User: How can a binder cover a greasy helix and also satisfy the charged strands beside it? That is the problem at this site on sporulation-control protein from Actinomycetes.

Target: MVFKRLLGALGVGGPTVDTVLSTPTVYPGGTVHGQVNLVGGDRDAEINGITLCLVARVEVEYEDGEAHRTQEFAPLRVSGPLRLAAGERRAVPFALPVPWEAPLTVVDGHHLSGMALGVRTDVDIAGQLDRGDTDPLAVQPLPVQQRVLEALSALGFHFHRADLEAGHIRGTGQTLPFYQEIEYKAAPQFAHRCNEVELSFVTDPYRVEVVLEFDKRGMFHSGDSVRTFVLDHGAGQHDLSGTVDGWVRGVLGH

Starting minibinder: GKMRIEVDEDTFKIVFEFDDEDEVEDVLEDEEFQEAIEEIAKRFKNKDLYFLFDTKEGNKLIFTFKLKNPKLKKFLKRIAEILKELIEEILE

Backbone model:
Amino acid sequence: MVFKRLLGALGVGGPTVDTVLSTPTVYPGGTVHGQVNLVGGDRDAEINGITLCLVARVEVEYEDGEAHRTQEFAPLRVSGPLRLAAGERRAVPFALPVPWEAPLTVVDGHHLSGMALGVRTDVDIAGQLDRGDTDPLAVQPLPVQQRVLEALSALGFHFHRADLEAGHIRGTGQTLPFYQEIEYKAAPQFAHRCNEVELSFVTDPYRVEVVLEFDKRGMFHSGDSVRTFVLDHGAGQHDLSGTVDGWVRGVLGH
Amino acid sequence: GKMRIEVDEDTFKIVFEFDDEDEVEDVLEDEEFQEAIEEIAKRFKNKDLYFLFDTKEGNKLIFTFKLKNPKLKKFLKRIAEILKELIEEILE
């Protein structure tokens, strides 16, 4: 009897949860559509609520090094209290807004190594451990972001890695407690001036802030190597190779 | 035996202390107890949440959980009471 009560508290014989994304690939500022499918277990259950959020792996710097943590963001309550009968099937539809600042996970059909983003579901069930589900989410570049990425590649910069950093980029409109860095090795014609460039996007409904940070060669190294450029979303309709070349040369003194 | 709960910033420990090692052996050999440990481990399998089961000094059983959410504290206290009852039932 006690053993069965322990199993019940752990959720054995309780409801099952399966979240299905009908839009598993989205743009920043878009919407993830889907539903939370509930199937009642062998007894009636009282569900106090259902919450979704986005989850990402974020690097956090400490005095002694670096570590990763799971960062939850963009929470949405998709259901209040409901009673789920034994064996009952119920679908709870949702529309989860994707922040404009959401990190990119896929470019040109290729997953960015080191990037993981998901939709986490939490079903709060009275008298037992919450039931959860996590579903992969792909975020692809907005047209303007895509054109900037293409411009760097066309100039000969080589993609190296991407990751998420805890913190705030000074002087930007960033609202999330983390930002994405997309790292490139310097193009050959610039290699004598810098080793690497790090790209971040800080996007909102009206514009994209394109942040470039250069790791300059030589004995001088300062925060003055960081420049922010602003594009409206409509710039994505045009080739940006000339524009980005001008940015890089202006920063590196060419 | 005795049960105590030790809580710090990011961990929740349930410590069961027994009068002798034979009692610990009886609990560890119980099939329902073994299944309970497995079910707890399944439910707490997450990189931000972990469960560690350990024996110390031959007369203690220790359950260690990483706290992610204050709501887990109340839930884990309930789990501790149920585990205490299960252990008492096994040793009767």

Reply: It needs both nonpolar and charged side chains. The binder's second and third helices meet the target's helical F3, L6, L7 and L10 and its loop residue L129, while binder K71 pairs with target D124 and D130. All structures and binding outcomes here come from computation, not measurement.

User: What does K to L at position 47 of the binder do?

Reply: The change is computed to be strongly favorable. At the end of the second helix, K47 only grazes target H68 and T70, whereas leucine rests against target L129, D130 and R131. A nonpolar side chain probably suits L129 and the carbon portions of its neighbors. This mutant becomes the parent, the design on which further changes are made and judged.

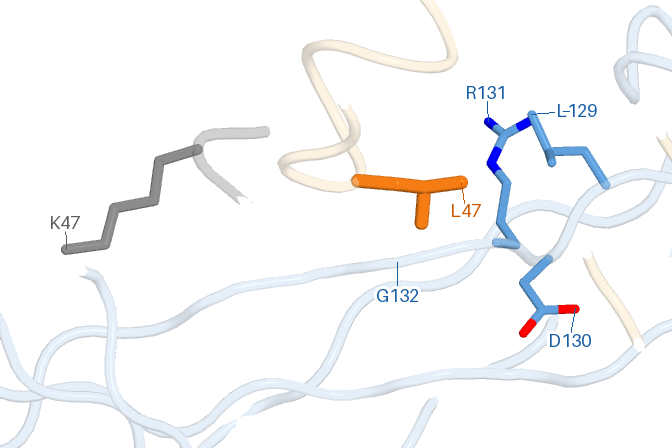
K to L at position 47 beside target L129, D130, R131 and G132, with the old side chain gray, the new one orange and target residues blue. Here and below, any dashes link polar atoms that lie close in one sampled model; the text follows the consensus of the predictions, so the two can differ.

User: And E to I at position 85 with E to K at position 89?

Reply: This mutant is a much poorer predicted binder, so the parent stays. Binder E85 touches target V2 and forms a salt bridge with R5, while E89 just brushes V2. The mutant cannot be placed reliably. Losing that bridge and adding positive charge nearby may both contribute.

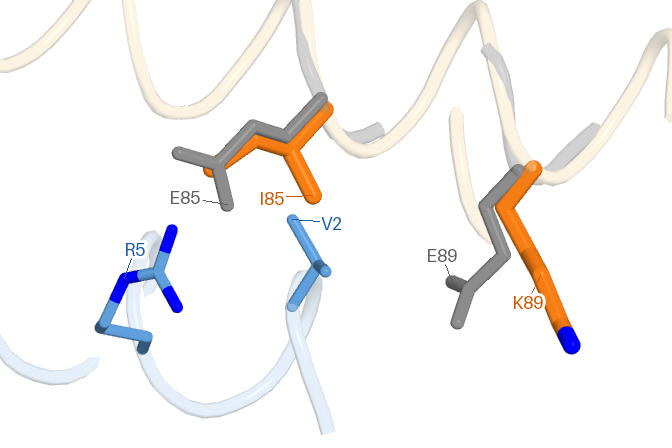
E to I at position 85 and E to K at position 89, near target V2 and R5.

User: What about L to I at position 47 with I to L at position 82?

Reply: The pair is predicted to be very harmful and is dropped. In the parent, L47 covers target L129 through R131 and I82 meets target L6, but the mutant's placement is uncertain. Both changes preserve size and greasiness, suggesting that branching matters at one position or both.

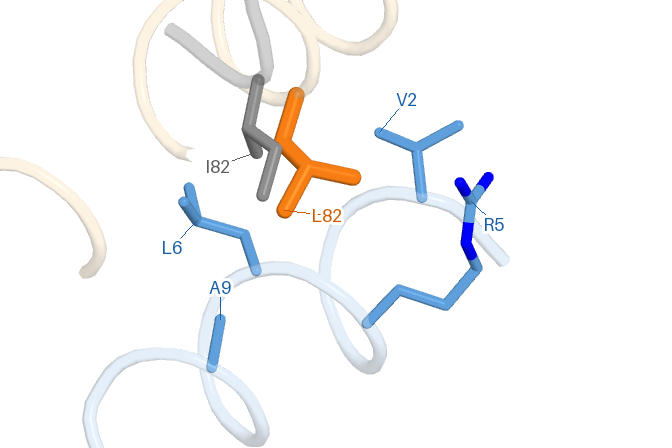
I to L at position 82, near target V2, R5, L6 and A9.

User: And I to L at position 82 alone?

Reply: It is predicted to diminish binding sharply, again without a dependable bound structure. Isoleucine, which branches close to the backbone, may fit against target L6 in a way leucine cannot, so I82 stays. This change could account for the previous result, leaving isoleucine at position 47 unresolved.

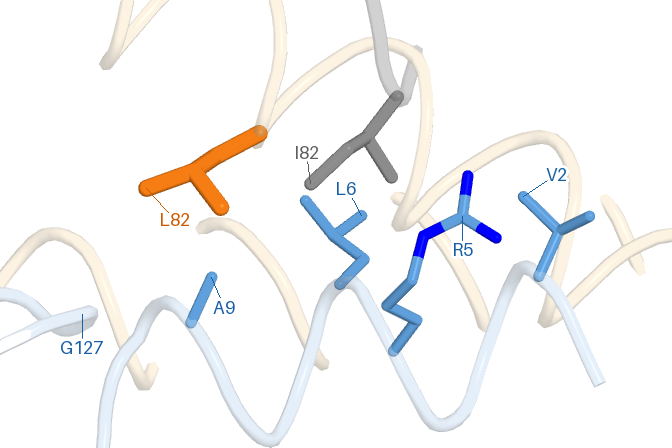
I to L at position 82, with target V2, R5, L6, A9 and G127.

User: What follows from A to I at position 36 with K to R at position 71?

Reply: Together they are predicted to be beneficial, and both enter the parent. Binder A36 reaches only target F3, while isoleucine also reaches L6 and L7. Binder R71 keeps the lysine's salt bridges to target D124 and D130, and binder L83 now meets target L6. Fuller coverage of the helix is a plausible cause, though neither change is isolated.

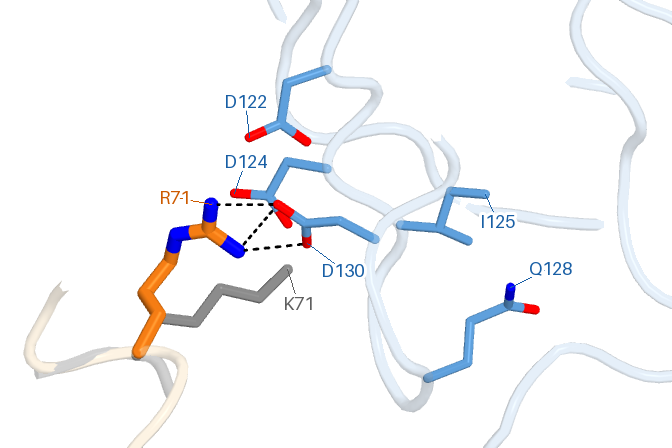
K to R at position 71, among target D122, D124, I125, Q128 and D130.

User: How about I to S at position 36 with E to A at position 39?

Reply: That is computed to be strongly unfavorable and is not kept. Serine retains target F3 but loses L6 and L7. Binder E39 lies against target L7, L10 and V12, whereas alanine scarcely reaches the leucines. The shorter side chains probably leave this greasy surface underfilled.

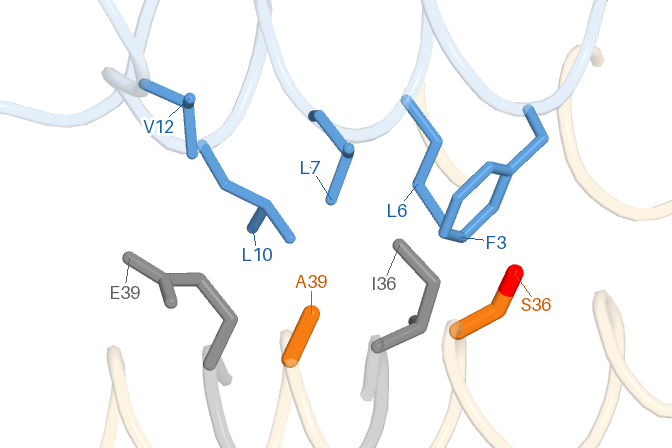
I to S at position 36 and E to A at position 39, facing target F3, L6, L7, L10 and V12.

User: What does F to K at position 75 do?

Reply: It is predicted to be neutral, so the parent keeps F75. The ring contacts target A9, Q128 and L129. Lysine still touches Q128, but forms salt bridges with target D124 and D130 and hydrogen bonds to the backbone of I125 and Q128. These polar gains may just offset the lost nonpolar packing.

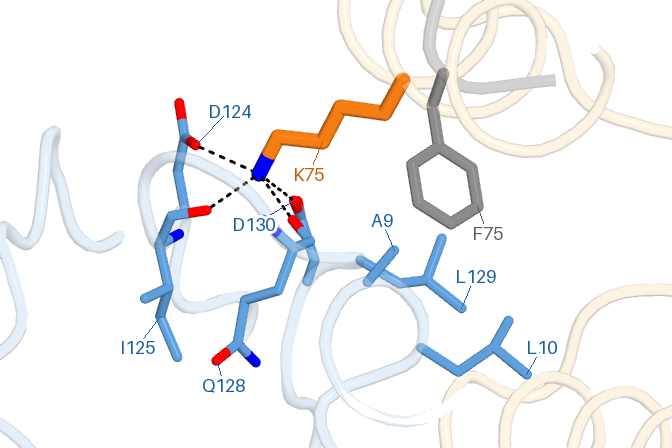
F to K at position 75, near target A9, D124, I125, Q128, L129 and D130.

User: And N to Q at position 46?

Reply: The change is predicted to be harmless, but offers no gain and is left out. Binder N46 skims target G132, and glutamine skims R131 instead. Lengthening an amide so loosely engaged seems to matter little.

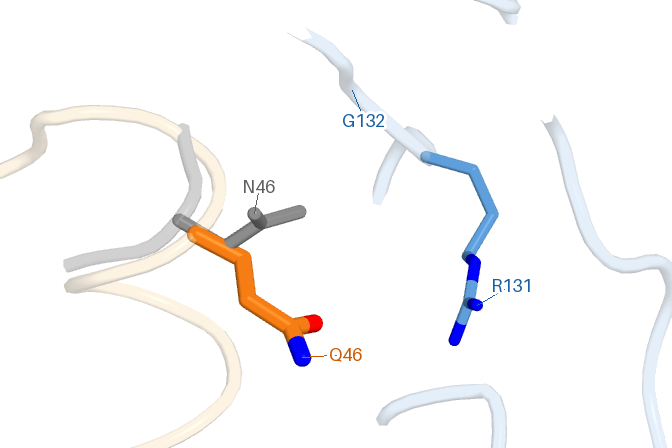
N to Q at position 46, beside target R131 and G132.

User: What about L to E at position 47 with E to A at position 85?

Reply: The pair is predicted to be highly deleterious, and the parent stands. Glutamate at 47 trades the packing against target L129, D130 and R131 for a hydrogen bond to T70. Binder A85 keeps target V2 but cannot pair with R5. Either loss could be responsible.

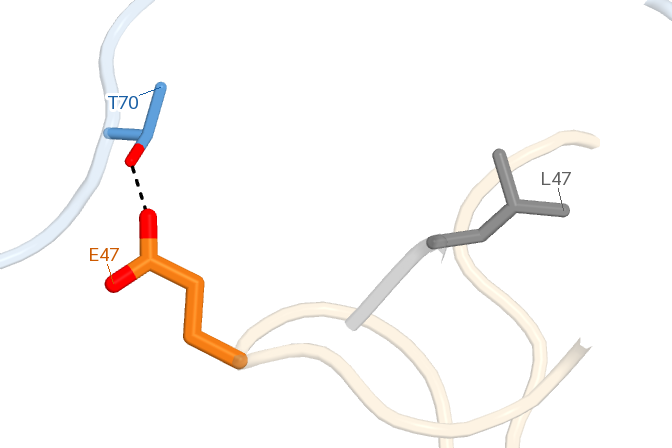
L to E at position 47, with target T70.

User: What happens with E to I at position 39 plus F to K at position 75?

Reply: This mutant is a better predicted binder and becomes the parent. Binder I39 gives up target L7 but keeps L10 and V12, now without bringing a charge to them. Binder K75 again exchanges ring packing for bonds to the target's aspartates and backbone. Since K75 alone is computed to be neutral, the gain probably comes from I39, by itself or in concert with K75.

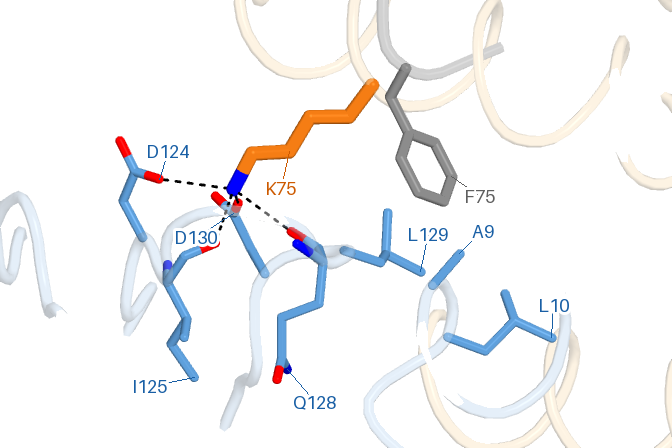
F to K at position 75, with target A9, L10, D124, I125, Q128, L129 and D130.

User: And E to S at position 32 with K to R at position 75?

Reply: These are predicted to diminish binding greatly, and neither is retained. The parent's E32 leans on target F3, and its K75 sits among the target's aspartates and backbone oxygens. No trustworthy arrangement emerges for the mutant. Serine may be too short, or arginine too bulky.

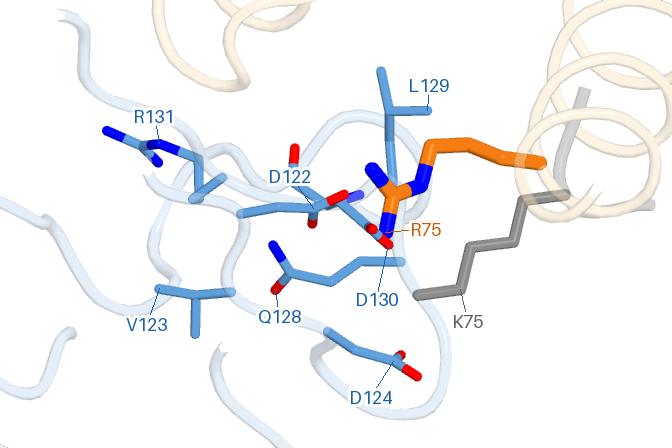
K to R at position 75, near target D122, D124, Q128 and D130.

User: How does E to K at position 32 with L to G at position 83 fare?

Reply: It is computed to be very unfavorable, leaving the parent unchanged. Binder E32 and L83 touch target F3 and L6 respectively, and the mutant's contacts are uncertain. Glycine removes a nonpolar side chain and may loosen the third helix, but the charge reversal could also matter.

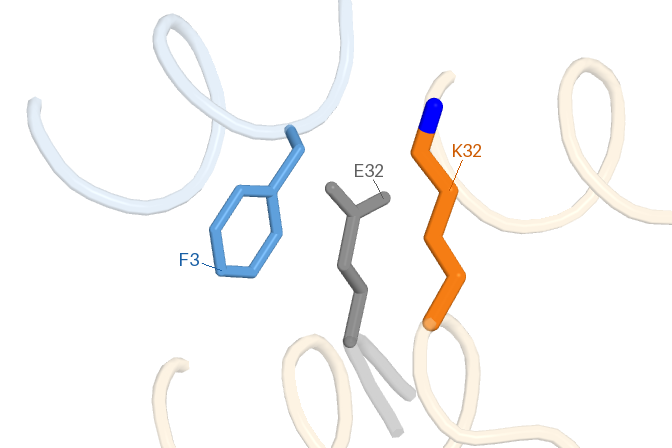
E to K at position 32, beside target F3.

User: What about R to L at position 78?

Reply: It is predicted to be neutral, and R78 stays. Arginine donates a hydrogen bond to the backbone of target G127, while leucine makes no lasting contact. That bond apparently adds little, perhaps because water can replace it.

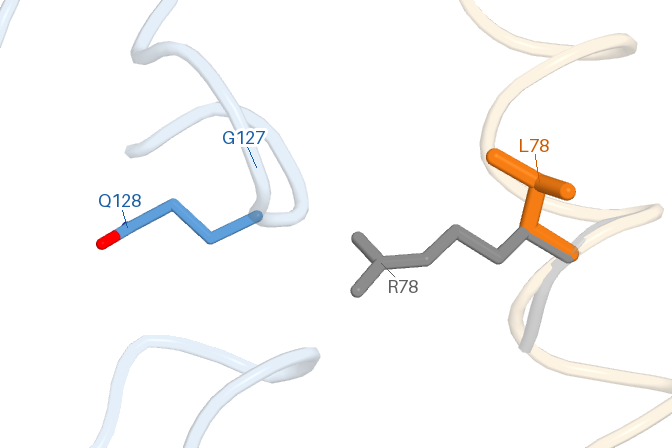
R to L at position 78, near target G127 and Q128.

User: And L to W at position 47 with R to H at position 71?

Reply: The mutant is a far poorer predicted binder and is set aside. In the current parent, L47 lies against target D122 and G132, with a backbone hydrogen bond to R120, while R71 pairs with target D122, D124 and D130. The mutant has no reliable placement. Tryptophan may crowd the strands, and histidine, shorter and mostly uncharged, probably cannot sustain those salt bridges.

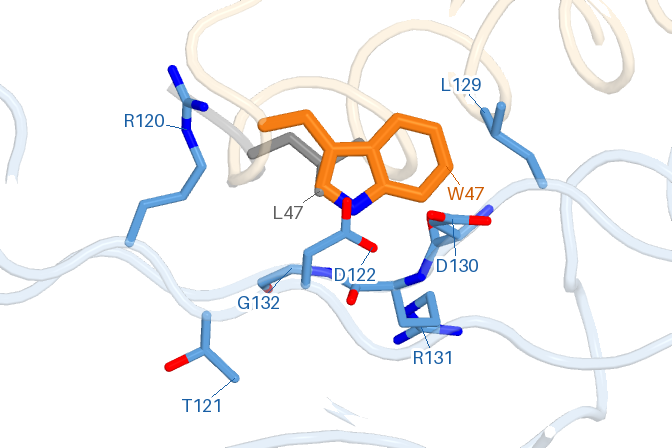
L to W at position 47, near target R120, D122, L129 and G132.

User: What comes of E to Q at position 32 with I to S at position 79?

Reply: They are predicted to be very harmful together and are discarded. Binder E32 contacts target F3, and I79 contacts target L10 and L129, but neither replacement holds a steady contact. The binder shifts, and its N46 loses a backbone hydrogen bond with target D133. I79 may brace the target's helix and loop together, though its role is not isolated.

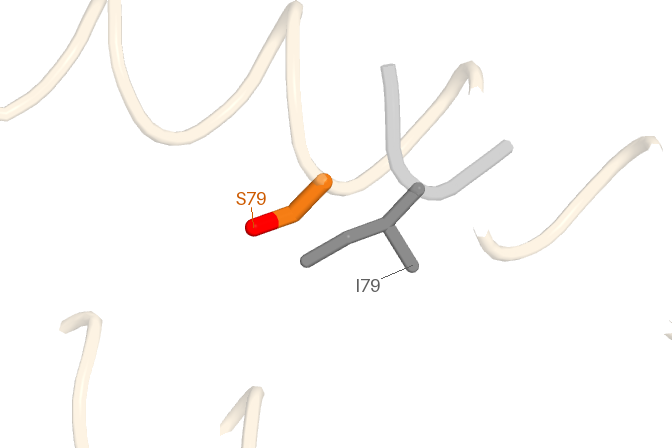
I to S at position 79, with no target residue close enough to be drawn.

User: And R to Q at position 43 with L to G at position 83?

Reply: The combination is predicted to be strongly deleterious, so the parent remains. Binder R43 hydrogen bonds to the backbone of target L10 and lies against L129 and R131, despite the latter's like charge. Binder L83 meets target L6. With the mutant's placement uncertain, contacts cannot settle the cause. Both mutants carrying G83 fare badly, but each has another change.

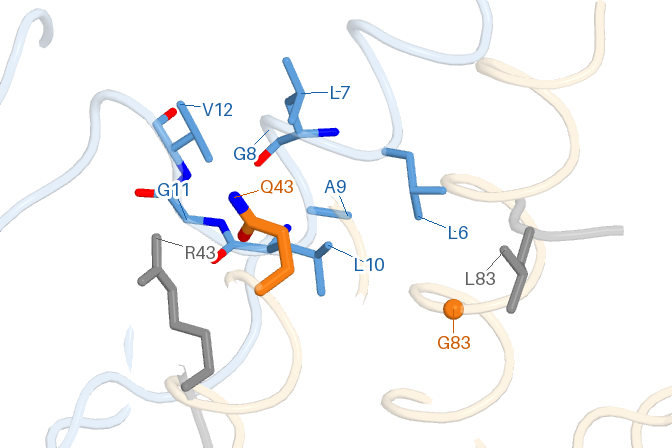
R to Q at position 43 and L to G at position 83, along target L6 through V12.

User: Which design comes out best overall?

Reply: The parent carrying I36, I39, L47, R71 and K75, which is a far better predicted binder than the start and has a confidently modelled interface.

Its sequence: GKMRIEVDEDTFKIVFEFDDEDEVEDVLEDEEFQEIIEIIAKRFKNLDLYFLFDTKEGNKLIFTFKLKNPRLKKKLKRIAEILKELIEEILE

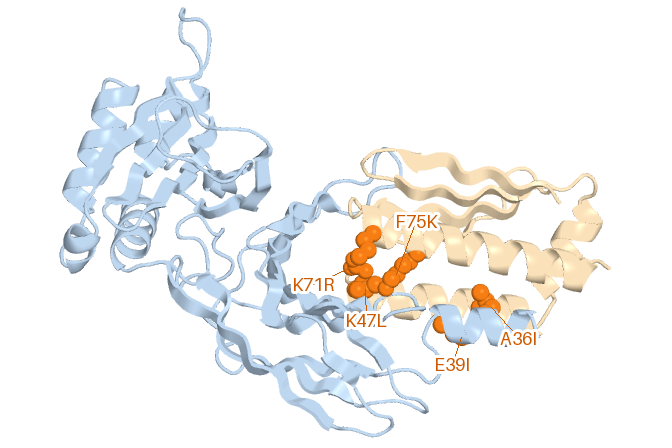
The whole final complex, with the target pale blue, the binder pale orange and side chains that differ from the start as orange spheres.

User: What does this target want from a binder?

Reply: The predictions favor branched nonpolar side chains against target F3, L6, L10, V12 and L129, supplied by binder I36, I39, I79, I82 and L83. Beside the strands, they favor leucine over lysine at binder position 47. They also favor R71 and, alongside I39, K75 facing the target's aspartates, with binder E85 kept opposite target R5. Binder positions 46 and 78 tolerate the replacements tried.

The clearest thing to avoid is leucine at position 82, where shape appears to matter as well as greasiness. Evidence from paired changes, which is less certain, argues against shrinking the nonpolar contacts, putting glycine in the third helix, placing glutamate or tryptophan at 47, removing the salt bridges, or replacing binder E32 and R43.